The target was a SnoaL-like domain protein from Roseobacteraceae.

Target sequence: MSDAIIQFFAAWGMEDAEARATSIRDSVAPAFHYLDPRTPEPISSFDDLVAYVAMYTQFAPGASAEVRNLSETSGHFRATVAFCMADGQVQMGQYFIECDTDNRPLRLIGFAGLGDPA

Starting minibinder sequence: NPNLTGRERRREALRRENDREFDRAFAELRERLAAHARANPGNSEAYRAKFNEIARELWATRKAMLRAVRAV

In silico complex, binder last:
Amino acid sequence: MSDAIIQFFAAWGMEDAEARATSIRDSVAPAFHYLDPRTPEPISSFDDLVAYVAMYTQFAPGASAEVRNLSETSGHFRATVAFCMADGQVQMGQYFIECDTDNRPLRLIGFAGLGDPA
Amino acid sequence: NPNLTGRERRREALRRENDREFDRAFAELRERLAAHARANPGNSEAYRAKFNEIARELWATRKAMLRAVRAV
Repeated sequence: MSDAIIQFFAAWGMEDAEARATSIRDSVAPAFHYLDPRTPEPISSFDDLVAYVAMYTQFAPGASAEVRNLSETSGHFRATVAFCMADGQVQMGQYFIECDTDNRPLRLIGFAGLGDPA
Repeated sequence: NPNLTGRERRREALRRENDREFDRAFAELRERLAAHARANPGNSEAYRAKFNEIARELWATRKAMLRAVRAV
């Protein structure tokens, strides 16, 4: 069902650069847009997205990203993602994801944390 | 690769120089994060904020490097 979303975040933990790039390319829609708190301008080219994820794997060796919860409303998803560091620290985030008709992420918008209520 | 055009050879050379420069910048910023973590032990919000600040700096640098290669 949301195999592409799982595949995309699994790539964030892949050590092999060529396999990681292939997995990212296979998971997202061709006309994708990616945003998170670290990317003030959207990423919308595969080369840039691959470079961005590669930077993450270098900055935090042994780190990974795990989808801990996934819910859907009419082709739009909320993914709760744990960015797990090798030292055991975990950074939580949430993504709003719109998928295309082939169930590939077309728009990914990340937020830091879990959005604690006031 | 010896069969590449002159432009492609220049792009490859620039990519290799960029990678060396990026590795140096990366190591420096990673040490800055570690120093911040030592100064703020057990504070996960401080760590996350500094991590995001540093990650933004690294991405800005890397994006400029990618743009420079494309412009060759």

All structures and effects on binding below are computed predictions, presumably reasonable but never measured.

## Round 1: Arg70→Tyr

Under Arg70→Tyr, predicted binding was worse than for the starting design, which remained the current lead. Arg70, on the binder's second helix, had formed a salt bridge with target Asp48. Tyrosine cannot supply that positive charge, a plausible reason for the decline, but the variant could not be placed reliably on the target.

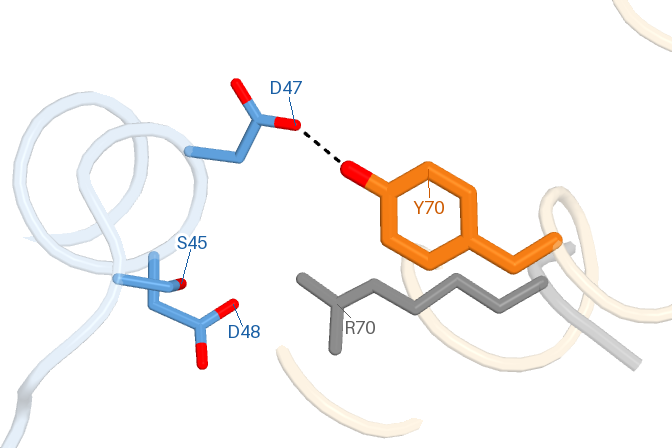
Binder Arg70→Tyr near target Ser45, Asp47 and Asp48, with the old side chain in gray, the new one in orange and target residues in blue. Here and below, any dashes link polar atoms that lie close in one sampled model; a bond that most other predictions lack is treated as absent in the text.

## Round 2: Arg48→Phe

For the Arg48→Phe variant, predicted affinity rose sharply, and it became the current lead. On helix 2, Arg48 had only grazed target Gln91, Ala112 and Gly113, whereas phenylalanine packed against target Met85, Gln89, Val90 and Gln91. Binder Phe51 also traded target Arg38 for Tyr56 and Ala60, and binder Arg30 reached target Phe59. A flat, nonpolar ring probably suited this strand surface better than a flexible, charged chain.

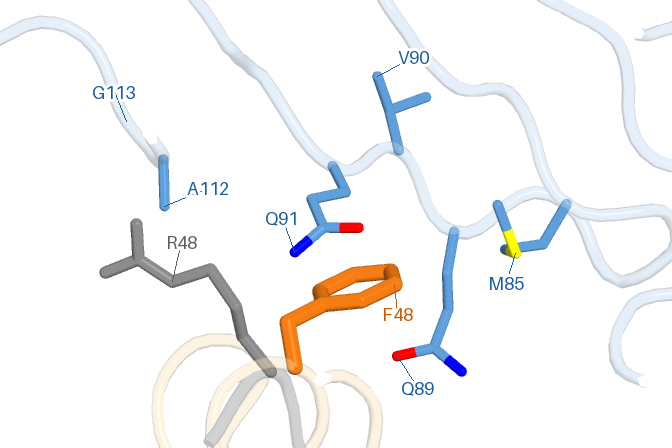
Binder Arg48→Phe with target Met85, Gln89, Val90, Gln91, Ala112 and Gly113.

## Round 3: Glu17→Lys/Lys63→Leu

The Glu17→Lys/Lys63→Leu variant was expected to bind more tightly than the current lead, and both mutations were carried forward. Position 17, on helix 1, had no lasting target contact with either side chain. On helix 2, Lys63 had formed a salt bridge with target Glu41, and leucine simply rested against that residue. These contacts did not explain the gain, and neither mutation could be credited alone.

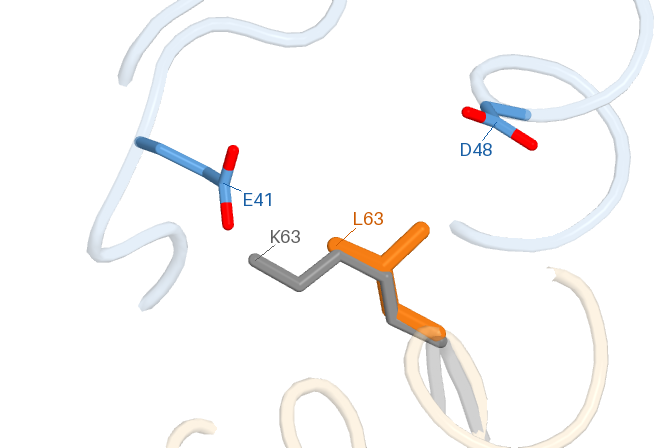
Binder Lys63→Leu with target Glu41 and Asp48.

## Round 4: Phe51→Glu/Arg67→Met

Versus the current lead, Phe51→Glu/Arg67→Met was predicted to be a far weaker binder and was dropped. Phe51, on helix 2, had nestled among target Tyr56, Phe59, Ala60 and Met85. Glutamate kept only Phe59 of these while pairing with target Arg38, and methionine lost the Arg67 salt bridge to target Glu41. Binder Leu33, Tyr47 and Phe48 also lost packing. The new ion pair probably could not repay the lost hydrophobic contact, though both mutations may have contributed.

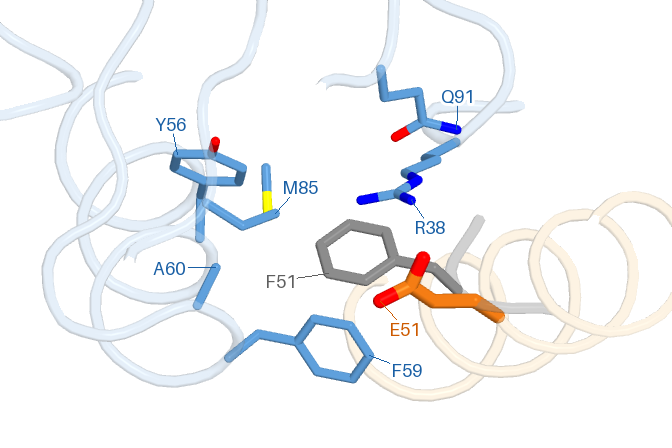
Binder Phe51→Glu with target Arg38, Tyr56, Phe59, Ala60, Met85 and Gln91.

## Round 5: Asn52→Tyr

Next came Asn52→Tyr, which worsened modelled binding and was not kept. Asn52, on helix 2, had hydrogen-bonded to target Arg38 and Gln91. Tyrosine lay against both and reached target Ala112, but made neither bond, and binder Ala55 lost touch with target Phe59. This polar spot seemed to reward a compact amide more than added bulk.

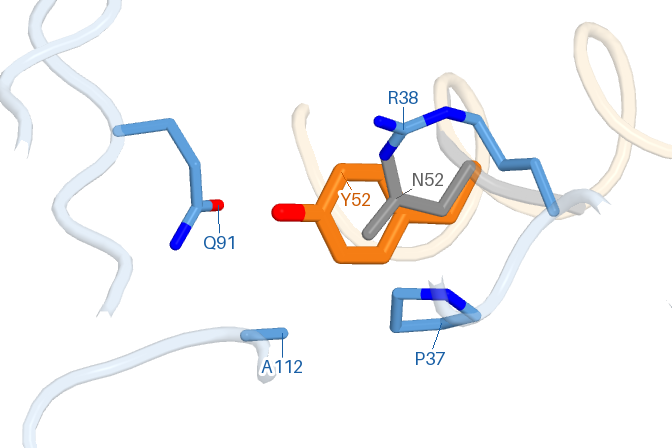
Binder Asn52→Tyr with target Pro37, Arg38, Gln91 and Ala112.

## Round 6: Trp59→Lys

Under Trp59→Lys, computed binding was far worse, so the current lead stood. From helix 2, Trp59 had spanned target loop residues Thr39 and Ile43 and target helix residues Asp48, Ala51, Tyr52 and Met55. The lysine variant had no dependable placement. A slender, charged chain presumably could not replace the broad indole ring on this largely nonpolar surface.

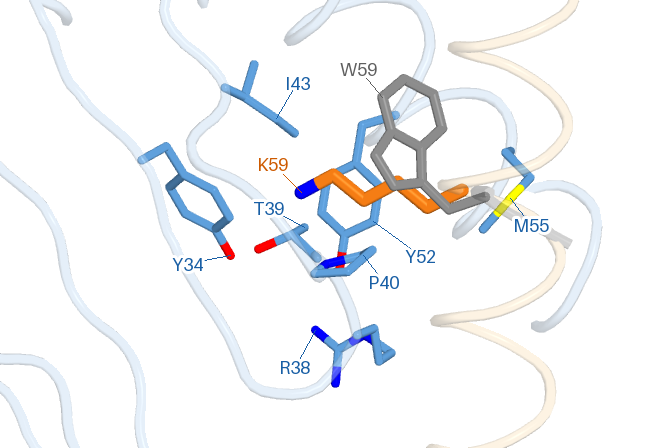
Binder Trp59→Lys, overlaid on the earlier design's pose, with target Tyr34, Arg38, Thr39, Pro40, Ile43, Tyr52 and Met55.

## Round 7: Glu21→Pro/Leu29→Gln

For the Glu21→Pro/Leu29→Gln variant, predicted affinity stayed about level, and the current lead was retained. Neither helix 1 position engaged the target consistently, before or after. Proline often disturbs a helix because it lacks a backbone amide hydrogen, but the pair showed no net cost here.

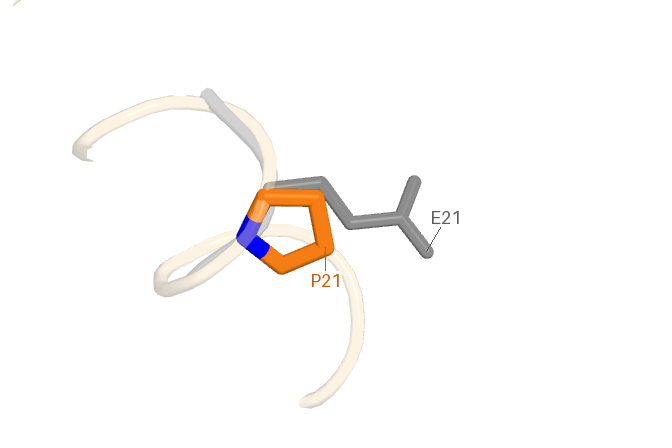
Binder Glu21→Pro, with no target residue near enough to be drawn.

## Round 8: Asp23→Glu

The Asp23→Glu variant was expected to bind about as well as the current lead and was not adopted. Asp23, on helix 1, had just brushed target Gln58, and the longer glutamate found no regular partner. With the charge preserved, there was apparently little to lose.

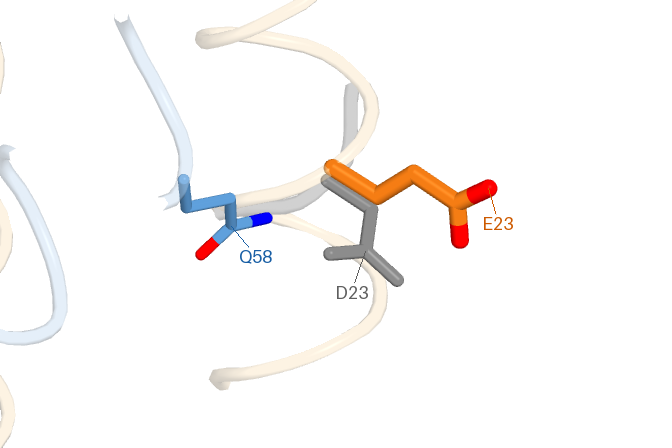
Binder Asp23→Glu with target Gln58.

## Round 9: Trp59→Gly

Versus the current lead, Trp59→Gly was modelled as much the weaker binder and was discarded. Glycine removed the entire side chain that had stretched from target Thr39 and Ile43 to Tyr52 and Met55, and the binding arrangement became uncertain. As with lysine, losing the ring was the likely cause, and glycine may also have loosened helix 2.

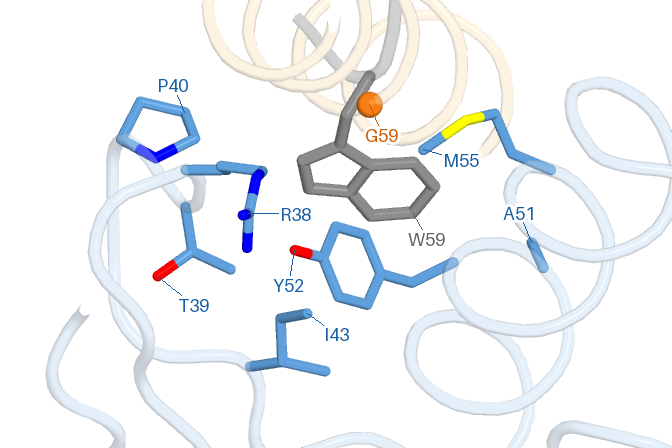
Binder Trp59→Gly with target Arg38, Thr39, Pro40, Ile43, Ala51, Tyr52 and Met55.

## Round 10: Tyr47→Lys

This round brought Tyr47→Lys, which weakened predicted binding and was set aside. Tyr47, on helix 2, had leaned on target Gln89, which lysine scarcely reached. Next door, binder Phe48 gained target Ala112 but lost Met85, Gln89 and Val90. The tyrosine may therefore have helped to seat its neighbor on the target's strands.

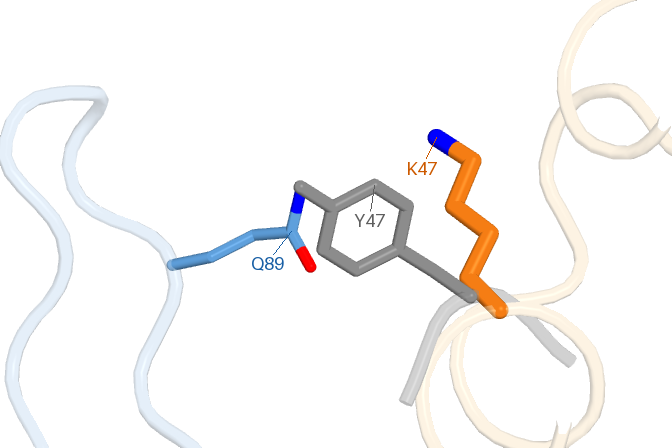
Binder Tyr47→Lys with target Gln89.

## Round 11: Leu58→Met/Arg70→Gly

Under Leu58→Met/Arg70→Gly, modelled binding was worse, and neither helix 2 mutation was kept. Methionine touched target Met55 and Phe59, as leucine had. Glycine gave up the Arg70 salt bridge to target Asp48, and binder Arg67 switched from target Glu41 to Asp48. Together with round 1, this pointed to the missing arginine, although a cost from methionine could not be excluded.

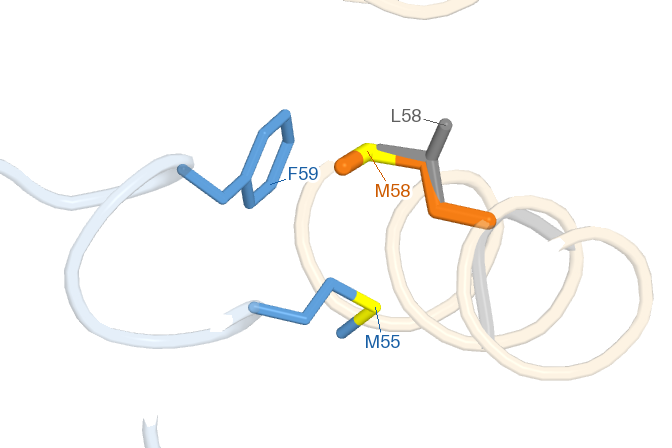
Binder Leu58→Met with target Met55 and Phe59.

## Round 12: Ala55→Gln/Leu58→Tyr

For the Ala55→Gln/Leu58→Tyr variant, computed affinity fell, leaving the current lead in place. Glutamine preserved alanine's contacts with target Arg38 and Phe59. Tyrosine, a turn further along helix 2, kept leucine's contact with target Met55 but lost target Phe59. The larger side chains may have fitted poorly where the two proteins lay close, but their effects were not separated.

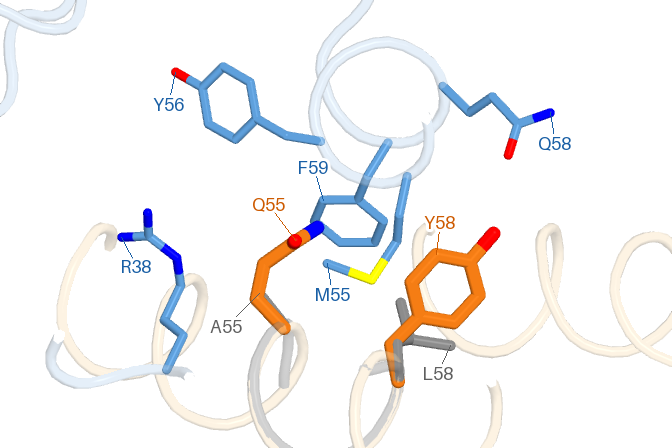
Binder Ala55→Gln/Leu58→Tyr with target Arg38, Met55, Tyr56, Gln58 and Phe59.

## Round 13: Phe51→Arg

The Phe51→Arg variant was expected to bind less tightly than the current lead and was dropped. Arginine still lay against target Phe59 and Met85 but missed Tyr56 and Ala60, and binder Ala55 slipped off target Phe59. Its aliphatic stem probably replaced only part of the ring's packing. Like round 4, this suggested that the patch preferred an aromatic ring to a charge.

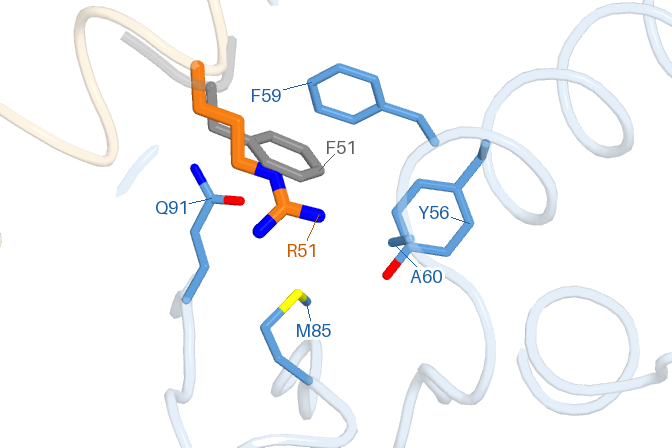
Binder Phe51→Arg with target Tyr56, Phe59, Ala60, Met85 and Gln91.

## Round 14: Phe26→Ser/Ala55→Gly

Versus the current lead, Phe26→Ser/Ala55→Gly was predicted to be a roughly equal binder and was not carried forward. On helix 1, Phe26 had covered target Gln58 and Phe59, while serine only skimmed the latter. Glycine exchanged alanine's packing against target Arg38 and Phe59 for faint contact with target Arg38 and Met55. New hydrogen bonds, from binder Asp23 to target Gln58 and from binder Arg30 to that residue's backbone, may have offset the losses.

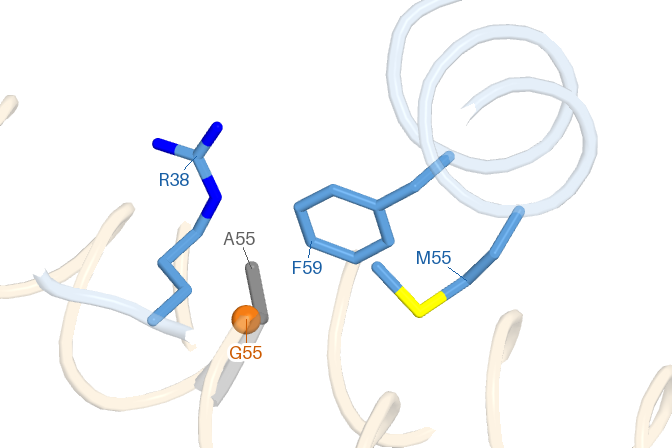
Binder Ala55→Gly with target Arg38, Met55 and Phe59.

## Round 15: Ala55→Arg/Leu58→Ile

Then came Ala55→Arg/Leu58→Ile, which worsened computed binding and was not kept. The new arginine hydrogen-bonded to target Tyr52 but lost target Phe59 and put a positive charge beside target Arg38. Isoleucine held target Phe59 but lost Met55. Elsewhere, binder Leu29 replaced Leu33 against target Phe59, and binder Ser44 and Tyr47 reached target Gln89 and Met85, respectively. Charge repulsion, poorer packing or both could have outweighed the added contacts.

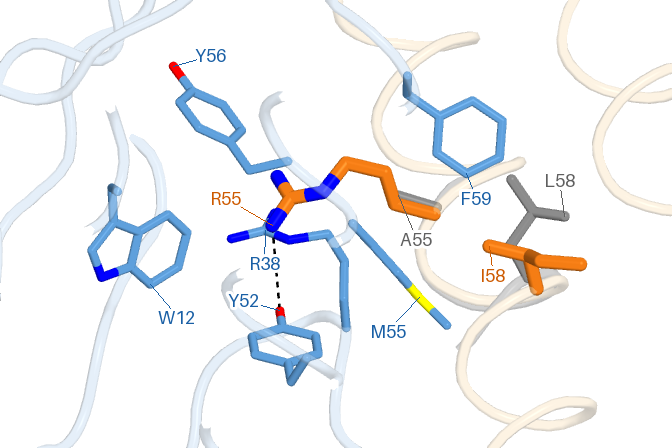
Binder Ala55→Arg/Leu58→Ile with target Trp12, Arg38, Tyr52, Met55, Tyr56 and Phe59.

## Round 16: Trp59→Phe

Under Trp59→Phe, predicted binding was worse, and tryptophan stayed. Phenylalanine retained target Ile43, Tyr52 and Met55 and added Pro40, but lost Thr39, Asp48 and Ala51. Binder Arg56, Ala60 and Leu63 picked up contacts nearby. The penalty was milder than with lysine or glycine, suggesting that a smaller aromatic ring did part of the indole's job.

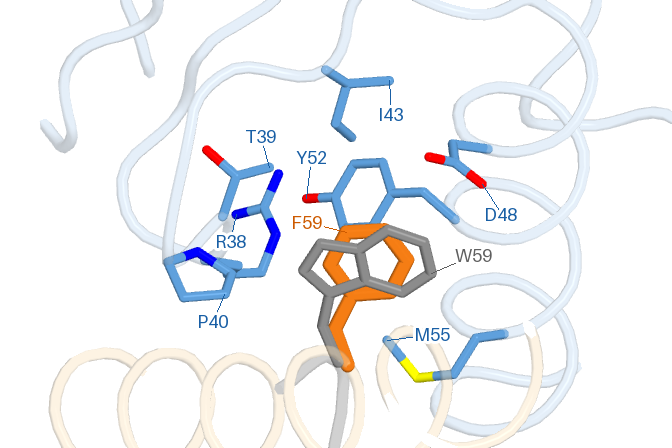
Binder Trp59→Phe with target Arg38, Thr39, Pro40, Ile43, Asp48, Tyr52 and Met55.

## Round 17: Leu66→Gly

For the Leu66→Gly variant, modelled affinity fell, so the current lead was unchanged. Leu66 had made only glancing contact with target Asp48 and Ala51. Glycine made no lasting contact, and the salt bridge from binder Arg70 to target Asp48 disappeared as well. Its flexibility may have frayed the end of helix 2 that held the arginine in position.

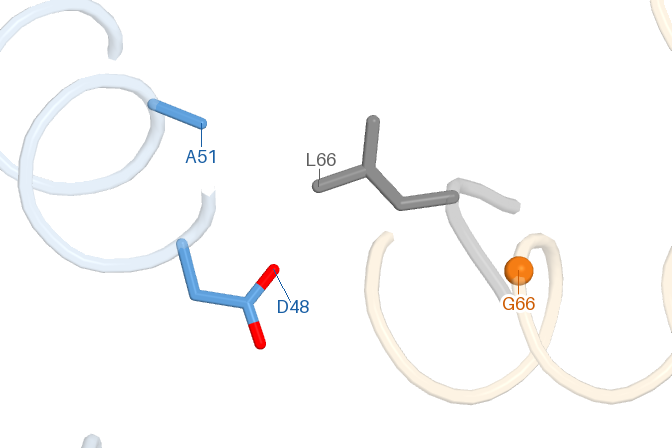
Binder Leu66→Gly with target Asp48 and Ala51.

## Round 18: Phe26→Val

The Phe26→Val variant was expected to bind more tightly than the current lead and replaced it. Valine maintained the packing against target Gln58 and Phe59. Binder Phe22 now also met target Gln58, binder Asp23 hydrogen-bonded to it, and binder Arg30 reached target Pro61. A smaller side chain perhaps let helix 1 settle closer while keeping the nonpolar contact that serine had largely lost in round 14.

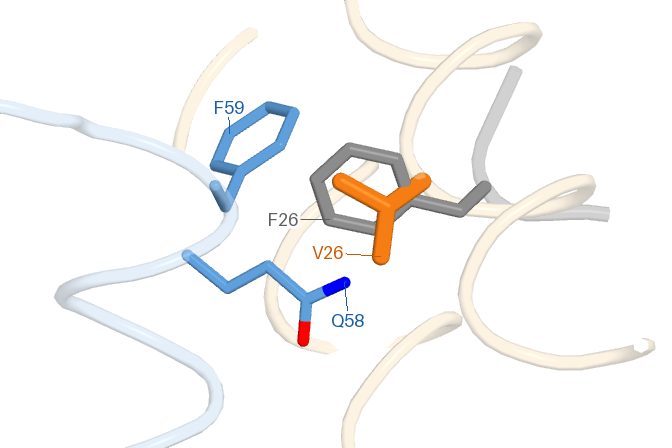
Binder Phe26→Val with target Gln58 and Phe59.

## Final design

The best design overall carried Glu17→Lys/Phe26→Val/Arg48→Phe/Lys63→Leu. It was predicted to bind far better than the starting design, and its interface was modelled with confidence.

Final sequence: NPNLTGRERRREALRRKNDREFDRAVAELRERLAAHARANPGNSEAYFAKFNEIARELWATRLAMLRAVRAV

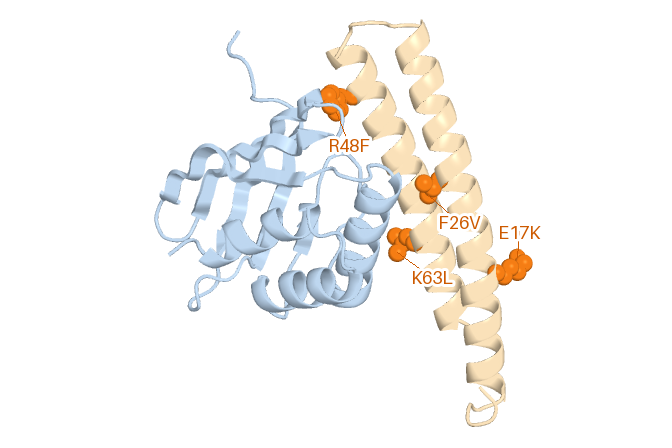
The final complex, with the target in pale blue, the binder in pale orange and side chains that differ from the start as orange spheres.

## What the target wanted from a binder

The predictions favored an aromatic core on binder helix 2: Phe48 on the target strand surface around Met85 and Val90, Phe51 against target Tyr56 and Phe59, and Trp59 between target Ile43 and Tyr52. Binder Tyr47 appeared to support Phe48. On helix 1, a compact hydrophobic valine was preferred at position 26, where it joined binder Arg30, Leu33, Ile54, Ala55 and Leu58 around target Phe59.

Around this core, the predictions favored matched polar partners: a small amide at binder position 52 for target Arg38 and Gln91, and arginine at 70 for target Asp48. Binder Arg67 paired with target Glu41, but its value was never isolated, nor was that of binder Lys17 or Leu63.

The choices to avoid in the binder, by these predictions, were charged side chains at 47, 48, 51 or 59, a smaller ring or none at 59, tyrosine at 52, glycine at 66 and loss of the arginine at 70. Enlarging Ala55 while replacing Leu58 was also disfavored, leaving a small residue at 55 and leucine at 58 as the safer choices.